Changing a minibinder against a bacterial ATP-cone protein

The target is a bacterial ATP-cone domain-containing protein.

Target sequence: MRKMEKKMVVKRDGTNEEFDRNKVFNSIVGATGTPEEAEKITSGIESWVNNSMEPIKTLDIRSRVAAALKGTNPTAAQLYETYEKPA

Starting minibinder sequence: MDENVLIAVFPFVNMLEIGGSEEEAFEKLRKAAKNVGVSYEEIKKLLKDPKKREELLREAREFAEENFFIGD

The predicted pose of the binder on its target:
Amino acid sequence: MRKMEKKMVVKRDGTNEEFDRNKVFNSIVGATGTPEEAEKITSGIESWVNNSMEPIKTLDIRSRVAAALKGTNPTAAQLYETYEKPA
Amino acid sequence: MDENVLIAVFPFVNMLEIGGSEEEAFEKLRKAAKNVGVSYEEIKKLLKDPKKREELLREAREFAEENFFIGD
Repeated sequence: MRKMEKKMVVKRDGTNEEFDRNKVFNSIVGATGTPEEAEKITSGIESWVNNSMEPIKTLDIRSRVAAALKGTNPTAAQLYETYEKPA
Repeated sequence: MDENVLIAVFPFVNMLEIGGSEEEAFEKLRKAAKNVGVSYEEIKKLLKDPKKREELLREAREFAEENFFIGD
């Protein structure tokens, strides 16, 4: 039960946030990935986060999503990588 | 505004932000609208009105800040 309560990720500033697969899915769909590919990528990320004994960094999630998109839709990968915080 | 519309408009905003052309941005909008099941033509009409365009692009960016995984 304890391992099922929360899944946490580490933000760039060192703070923790609960992993939200829906945010990952939405961002991939928004980058013009297909719904099927968005679910496939999201499920892979979710599995990785769930199976990790250490908190996953948000930057590492972002890099893995971008890499997966590059394999199927390079333009979507480029667009996804523009999801930057305002400077 | 319908959240699916905002999801579709965000790729348009981002394409322009990375230096893409309007044509490229509309191509991304067309694909995203199809993916989420909203009308590309209706959104395109909204984007032709400068006041509605500015409001829609702002709303799409704000929605993404709350609801998209951006990596921080």

Nothing here is measured in an experiment: all structures and binding effects are computational predictions.

The first step makes two changes, I7M in the binder's first helix and F69A in the loop that forms its tail, and predicted affinity goes down. One swaps a branched side chain for a flexible one, and the other removes an aromatic ring. Neither the start nor the variant can be placed reliably on the target, so contacts cannot explain the drop. The starting design remains the running best.

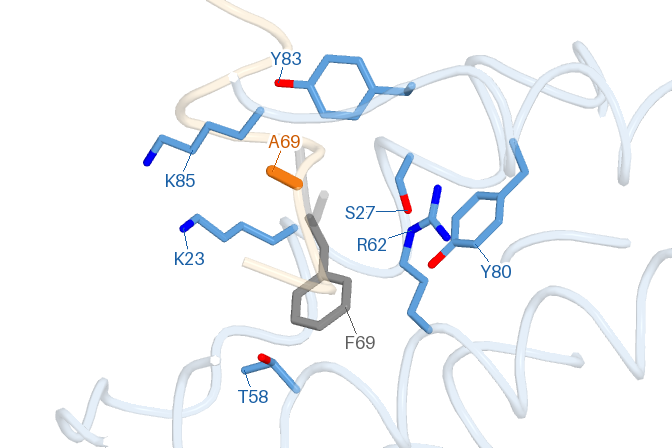
F69A is shown with the old side chain in gray, the new one in orange, and target residues including Lys23, Thr58, Arg62 and Tyr80 in blue. Throughout, dashed lines are the polar contacts of just the one model drawn; the text follows the consensus of the predictions, so the two can differ.

If the binder takes on G71K and D72S at the tip of its tail, its engagement with the target will likely be impaired. The pair replaces a flexible glycine and makes the tip more positive. With the binding arrangement still uncertain, there is no telling which change matters, and both are dropped.

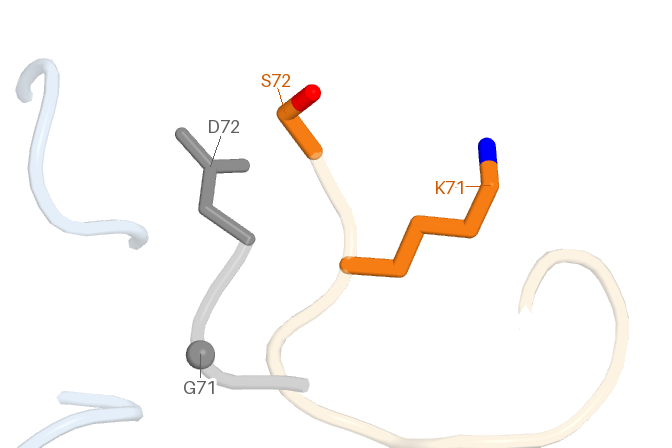
G71K and D72S are shown with the old binder laid onto the new pose and no target residue near enough to draw.

In the N14H variant, changed in the first helix, the predicted interaction is greatly strengthened. The binder now has a well-defined position on the target. Its His14 rests against the target's Leu79, Thr82 and Tyr83, at the end of a helix, and forms a hydrogen bond to Thr82.

Histidine can hydrogen bond much as asparagine does, but it also offers a flat ring for packing. That combination plausibly suits a patch that mixes nonpolar surface with hydroxyl groups. N14H is carried forward in the new running best.

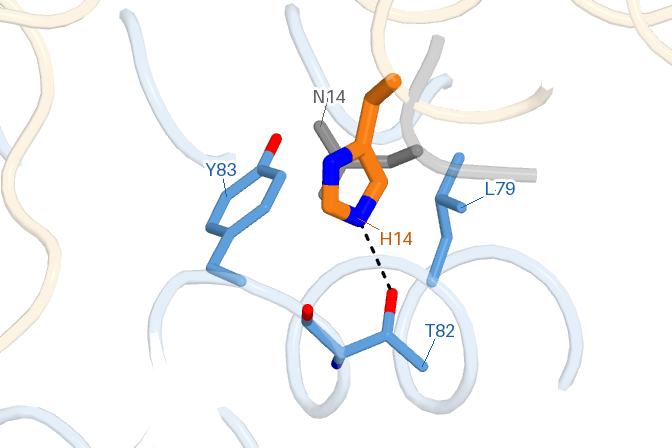
N14H is shown with target residues Leu79, Thr82 and Tyr83.

The next step pairs K31S in the second helix with F63Q in the fourth, and predicted affinity falls sharply. In the running best, binder Lys31 lies against target Thr32, while binder Phe63 only grazes target Asn26. The variant has no dependable placement. Serine may be too short to replace lysine's packing, but the lost phenylalanine ring could matter too. Neither change is kept.

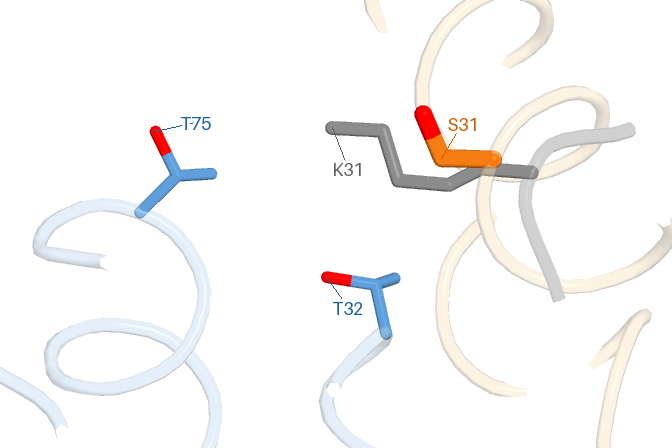
K31S is shown with target residues Thr32 and Thr75.

With P11N in the first helix, engagement will likely be severely impaired. Binder Pro11 nestles against the target's Gly30 and Thr32, and with asparagine there the complex becomes uncertain. Glycine has no side chain, so a partner can come very close to the target's backbone at this spot. A polar amide may be hard to bury in so close a fit. Proline stays.

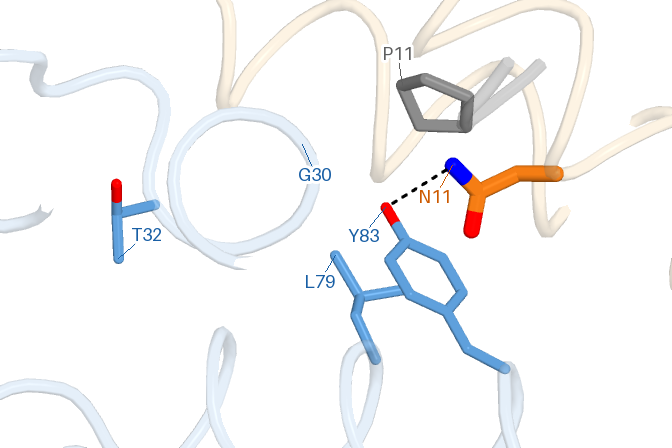
P11N is shown with target residues Gly30, Thr32, Leu79 and Tyr83.

In the E66D variant, changed in the fourth helix, the modelled interaction is greatly weakened. Aspartate keeps glutamate's charge on a shorter side chain, and both merely brush target Lys23. The differences appear elsewhere. Binder Pro11 and Lys28 lose their packing against target Thr32, and binder Phe69 loses its backbone hydrogen bond with target Lys23, though it gains contact with target Tyr83. A small change at the edge seems to shift how the whole binder sits, and it is set aside.

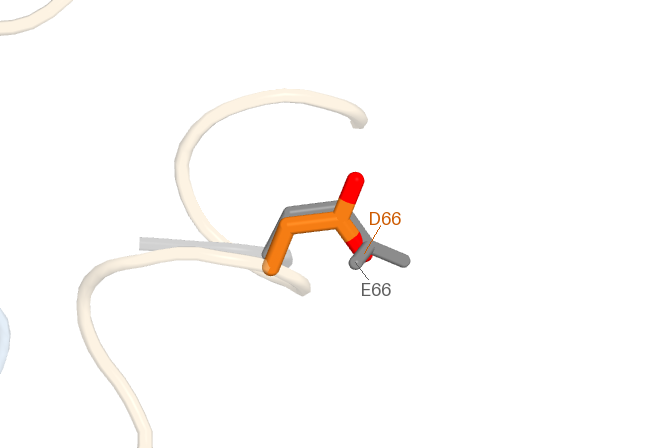
E66D is shown with no target residue close enough to draw.

Predicted affinity for the variant combining P11E and N67D goes far down. Before the change, binder Pro11 sits against target Gly30 and Thr32, and binder Asn67, in the fourth helix, skims target Asn22, Lys23 and Asn26. Afterward, no clear binding arrangement emerges. A charge at position 11 could be unwelcome for the same reason as an amide, though this step cannot separate that from the effect of N67D. The running best is unchanged.

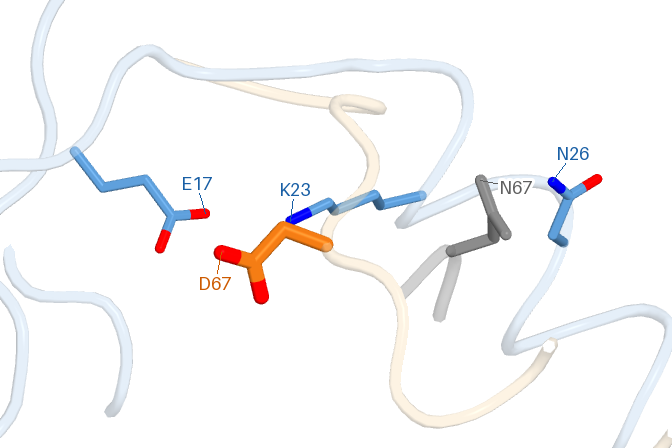
N67D is shown with target Glu17, Lys23 and Asn26, with the variant laid onto the earlier design's pose.

If the second helix takes on A32L and N35V, engagement is expected to suffer badly. Binder Ala32 makes only glancing contact with target Val29 and Thr32, whereas leucine presses against Val29 and Gly30. Binder Asn35 hydrogen bonds to the backbone of target Thr32 and Gly33 and leans on Thr34. Valine's side chain cannot make those bonds, and it meets target Pro35 instead.

New hydrogen bonds form to target Ala31 and Asn26, but binder Ile7 loses its packing on target Val29, as do binder Pro11 and Lys28 on target Thr32. Added bulk may displace the binder, or the target loop may miss its polar partner. Both changes are discarded.

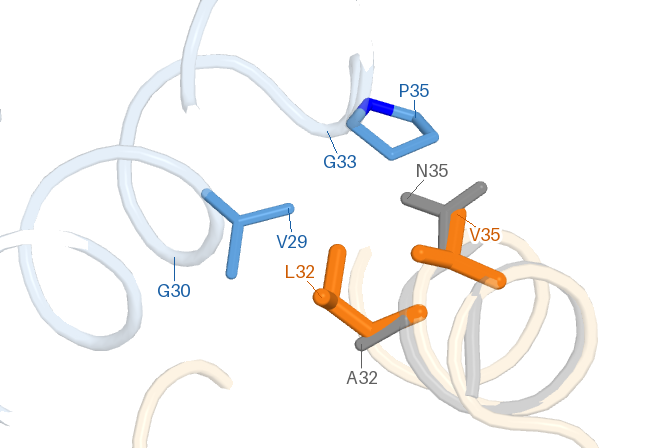
A32L and N35V are shown with target Val29, Gly30, Gly33 and Pro35, with the old binder laid onto the new pose.

In the K28I variant, also changed in the second helix, the predicted interaction is much weaker. Isoleucine lies against target Thr32, as lysine does, and the visible loss is remote, between binder Phe69 and target Arg62. The contacts do little to explain so large a drop. Lysine's reach, flexibility or charge may matter, and it is retained.

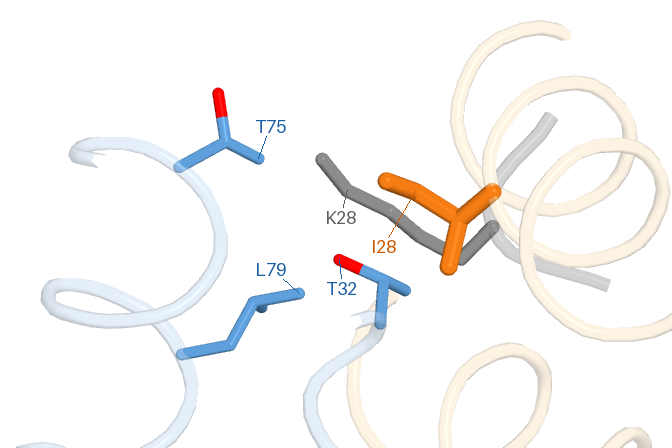
K28I is shown with target residues Thr32, Thr75 and Leu79.

Predicted affinity for the F69Q variant, changed in the tail, goes up. Binder Phe69 packs against the target's Lys23, Val24, Thr58, Ile61 and Arg62, and makes backbone hydrogen bonds with Lys23 and Ser27. Glutamine keeps all of this except the Arg62 packing, and adds a backbone hydrogen bond to target Tyr80.

Elsewhere, binder Ile7 gains contact with target Asn26, and binder Glu65 with target Pro86. Binder Asn35 stops packing against target Thr34, and binder Gly71 gives up a hydrogen bond to target Thr58. A likely reading is that glutamine is long enough to fill the site, yet slim enough to let the backbone settle more favorably. F69Q joins N14H in the running best.

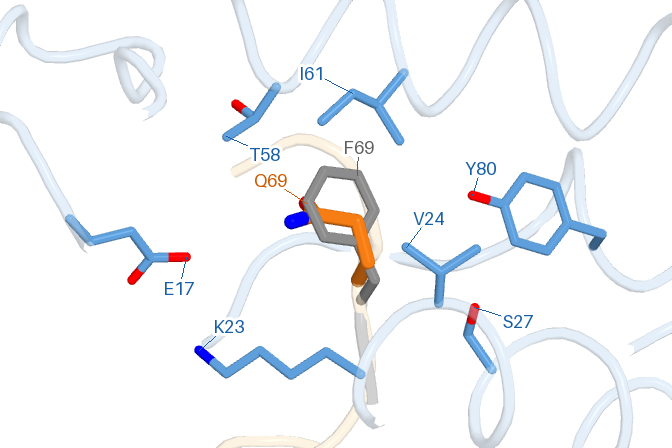
F69Q is shown with target residues including Lys23, Val24, Ser27, Thr58, Ile61 and Tyr80.

If the binder takes on D72N at the end of its tail, engagement will likely be impaired. Either residue makes a backbone-to-backbone hydrogen bond with target Arg12. The variant gains hydrogen bonds to target Lys23 and Thr58, but binder Glu65, Phe68 and Ile70 lose their packing against target Pro86, Tyr83 and Lys85, respectively. Aspartate's negative charge may help position the tail near the target's positive Lys11, Arg12 and Lys85. The change is not kept.

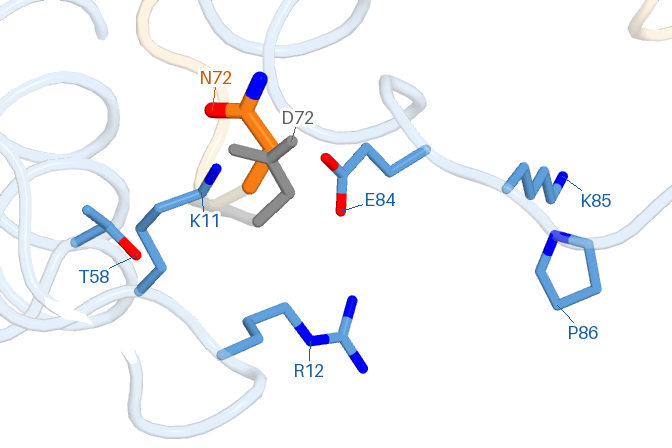
D72N is shown with target residues including Lys11, Arg12, Glu84 and Lys85.

In the variant carrying N67Y and Q69K, the computed interaction is greatly weakened. Binder Asn67 has only light contact with the target, while binder Gln69 is closely engaged with target Lys23, Ser27 and their neighbors. With both replaced, the binder can no longer be placed with confidence. Tyrosine might crowd the interface, or lysine might be repelled by target Lys23 and Arg62. Neither is tested alone, and both are dropped.

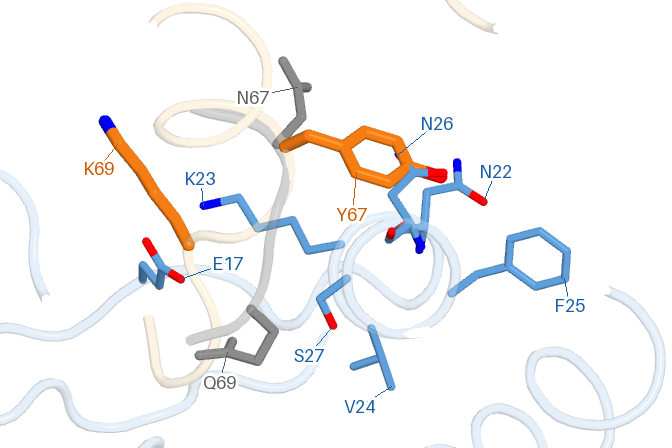
N67Y and Q69K are shown with target residues including Asn22, Lys23, Asn26 and Ser27, with the variant laid onto the earlier design's pose.

With E17D in the first helix and E66Q in the fourth, predicted affinity goes up. Binder position 17 has no lasting contact with the target in either form, and position 66 still just brushes target Lys23. Some packing is even lost: binder His14 with target Thr82, binder Glu65 with target Pro86, and binder Gln69 with target Ile61.

The contacts do not account for the gain. E66Q removes a charge while keeping the length that E66D gave up, which may help, but the credit cannot be divided between it and E17D. Both enter the running best.

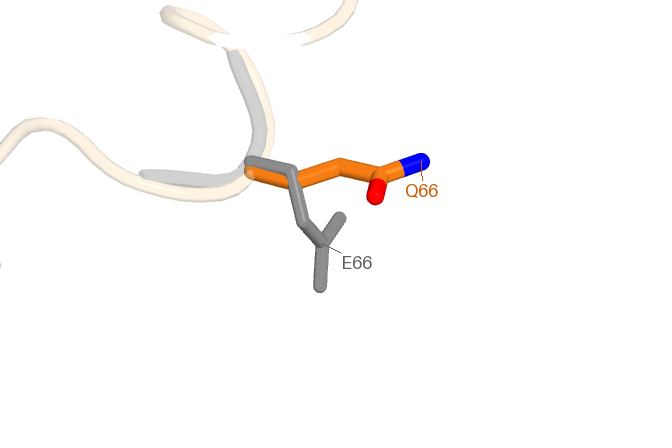
E66Q is shown with no target residue near enough to draw.

If the binder takes on P11A, its engagement will likely be preserved at about the same level. Alanine touches target Gly30 and Thr32 more lightly than proline does, and binder His14 regains its packing against target Thr82. Set beside P11N, this suggests that the position needs something small and nonpolar, and that the proline ring itself is dispensable. With no clear gain, the running best keeps Pro11.

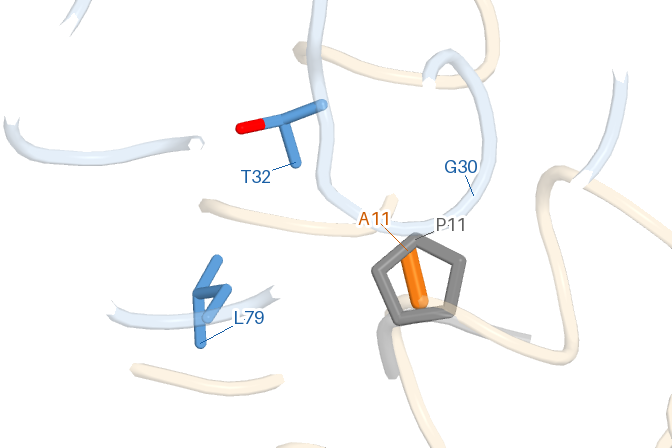
P11A is shown with target residues Gly30, Thr32 and Leu79.

When K28I is tried on the current running best, the predicted interaction is again greatly weakened. This time isoleucine packs against target Leu79, in place of lysine's contact with target Thr32. The same change fares poorly in two backgrounds with different contacts, which suggests that a branched, nonpolar side chain cannot stand in for lysine here. Binder Lys28 stays.

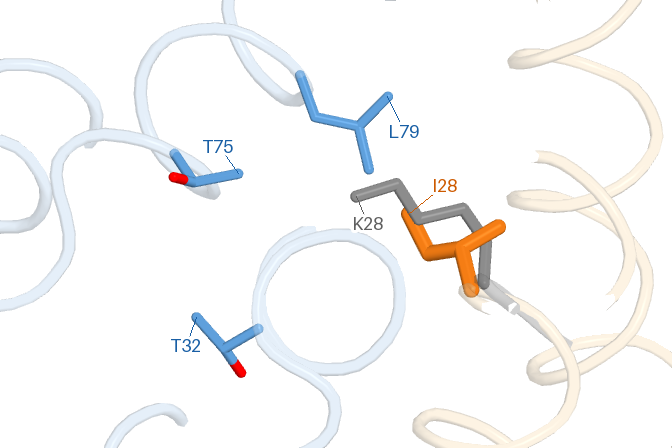
K28I is shown beside the target's Thr32, Thr75 and Leu79.

Predicted affinity for the F10N variant, changed in the first helix, drops steeply. Binder Phe10 rests against target Tyr83, and with asparagine the binder has no reliable position. A short polar side chain probably cannot replace the broad surface that one aromatic ring offers another. The change is discarded.

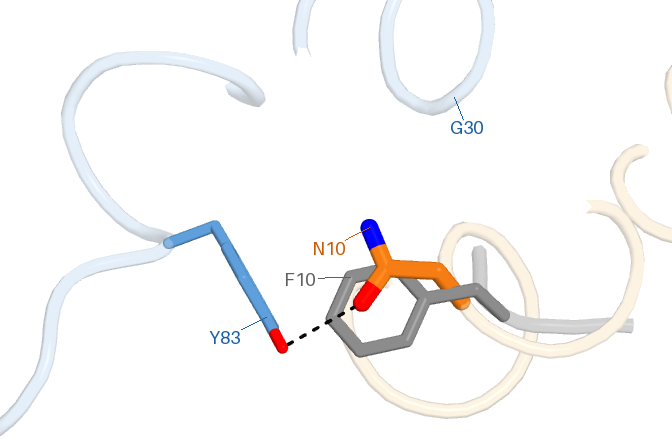
F10N is shown with target residues Gly30 and Tyr83.

If the binder takes on F10V and N67D, engagement will likely be severely impaired. The changes replace the ring that meets target Tyr83 and put a charge where the binder skims target Asn22, Lys23 and Asn26. The resulting complex is too uncertain to read. Valine may be too small despite being nonpolar, but N67D also appears in an earlier losing pair and is never tested alone. Neither change is kept.

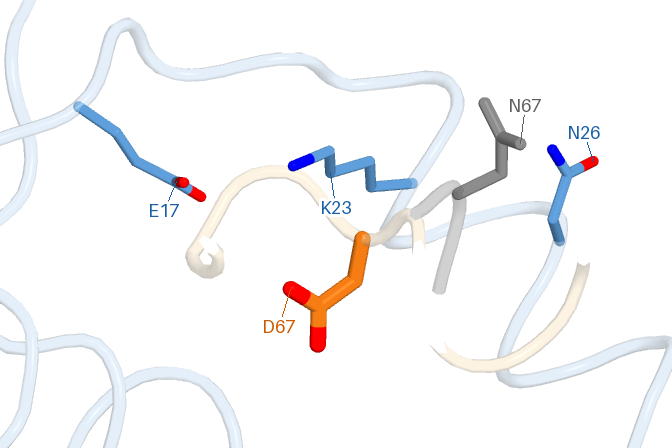
N67D is shown near target Glu17, Lys23 and Asn26, with the variant overlaid on the earlier design's pose.

The best design overall carries N14H, E17D, E66Q and F69Q. It has a confidently modelled interface and is predicted to bind far better than the start.

Final sequence: MDENVLIAVFPFVHMLDIGGSEEEAFEKLRKAAKNVGVSYEEIKKLLKDPKKREELLREAREFAEQNFQIGD

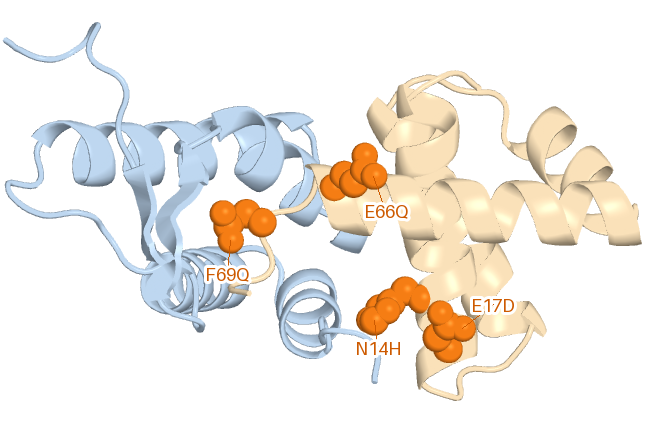
The whole final complex is shown with the target in pale blue, the binder in pale orange, and the side chains that differ from the start as orange spheres.

The predictions favor a binder that holds this target with two helices and a tail. On the first helix, they favor an aromatic ring at position 10 against target Tyr83, and a small nonpolar residue at 11 against target Gly30 and Thr32. Histidine at 14 gives the largest predicted gain, packing against target Leu79 and Tyr83 and hydrogen bonding to Thr82. Binder Ile7 and Ile18 flank this group, touching target Val29 and Thr82. On the second helix, the favored design lays Lys28 and Lys31 against target Thr32 and offers the amide of Asn35 to the backbone of that target loop.

In the tail, binder Phe68 covers target Asn26, Ser27, Gly30 and Tyr83, while positions 69 to 72 make backbone hydrogen bonds with target Lys23, Ser27, Tyr80, Arg62 and Arg12. The predictions prefer glutamine to phenylalanine at 69, and aspartate to asparagine at 72. Away from the main contacts, they favor binder Asp17 and Gln66 as a pair.

The clearest things to avoid in the binder are asparagine at 10 or 11, isoleucine at 28 and aspartate at 66. Paired changes also suggest caution about shortening Lys31, adding nonpolar bulk at 32 and 35, or replacing Asn67. Overall, the predictions favor rings near target Tyr83, a compact side chain at binder position 11, and hydrogen bonding partners along the target's exposed backbone.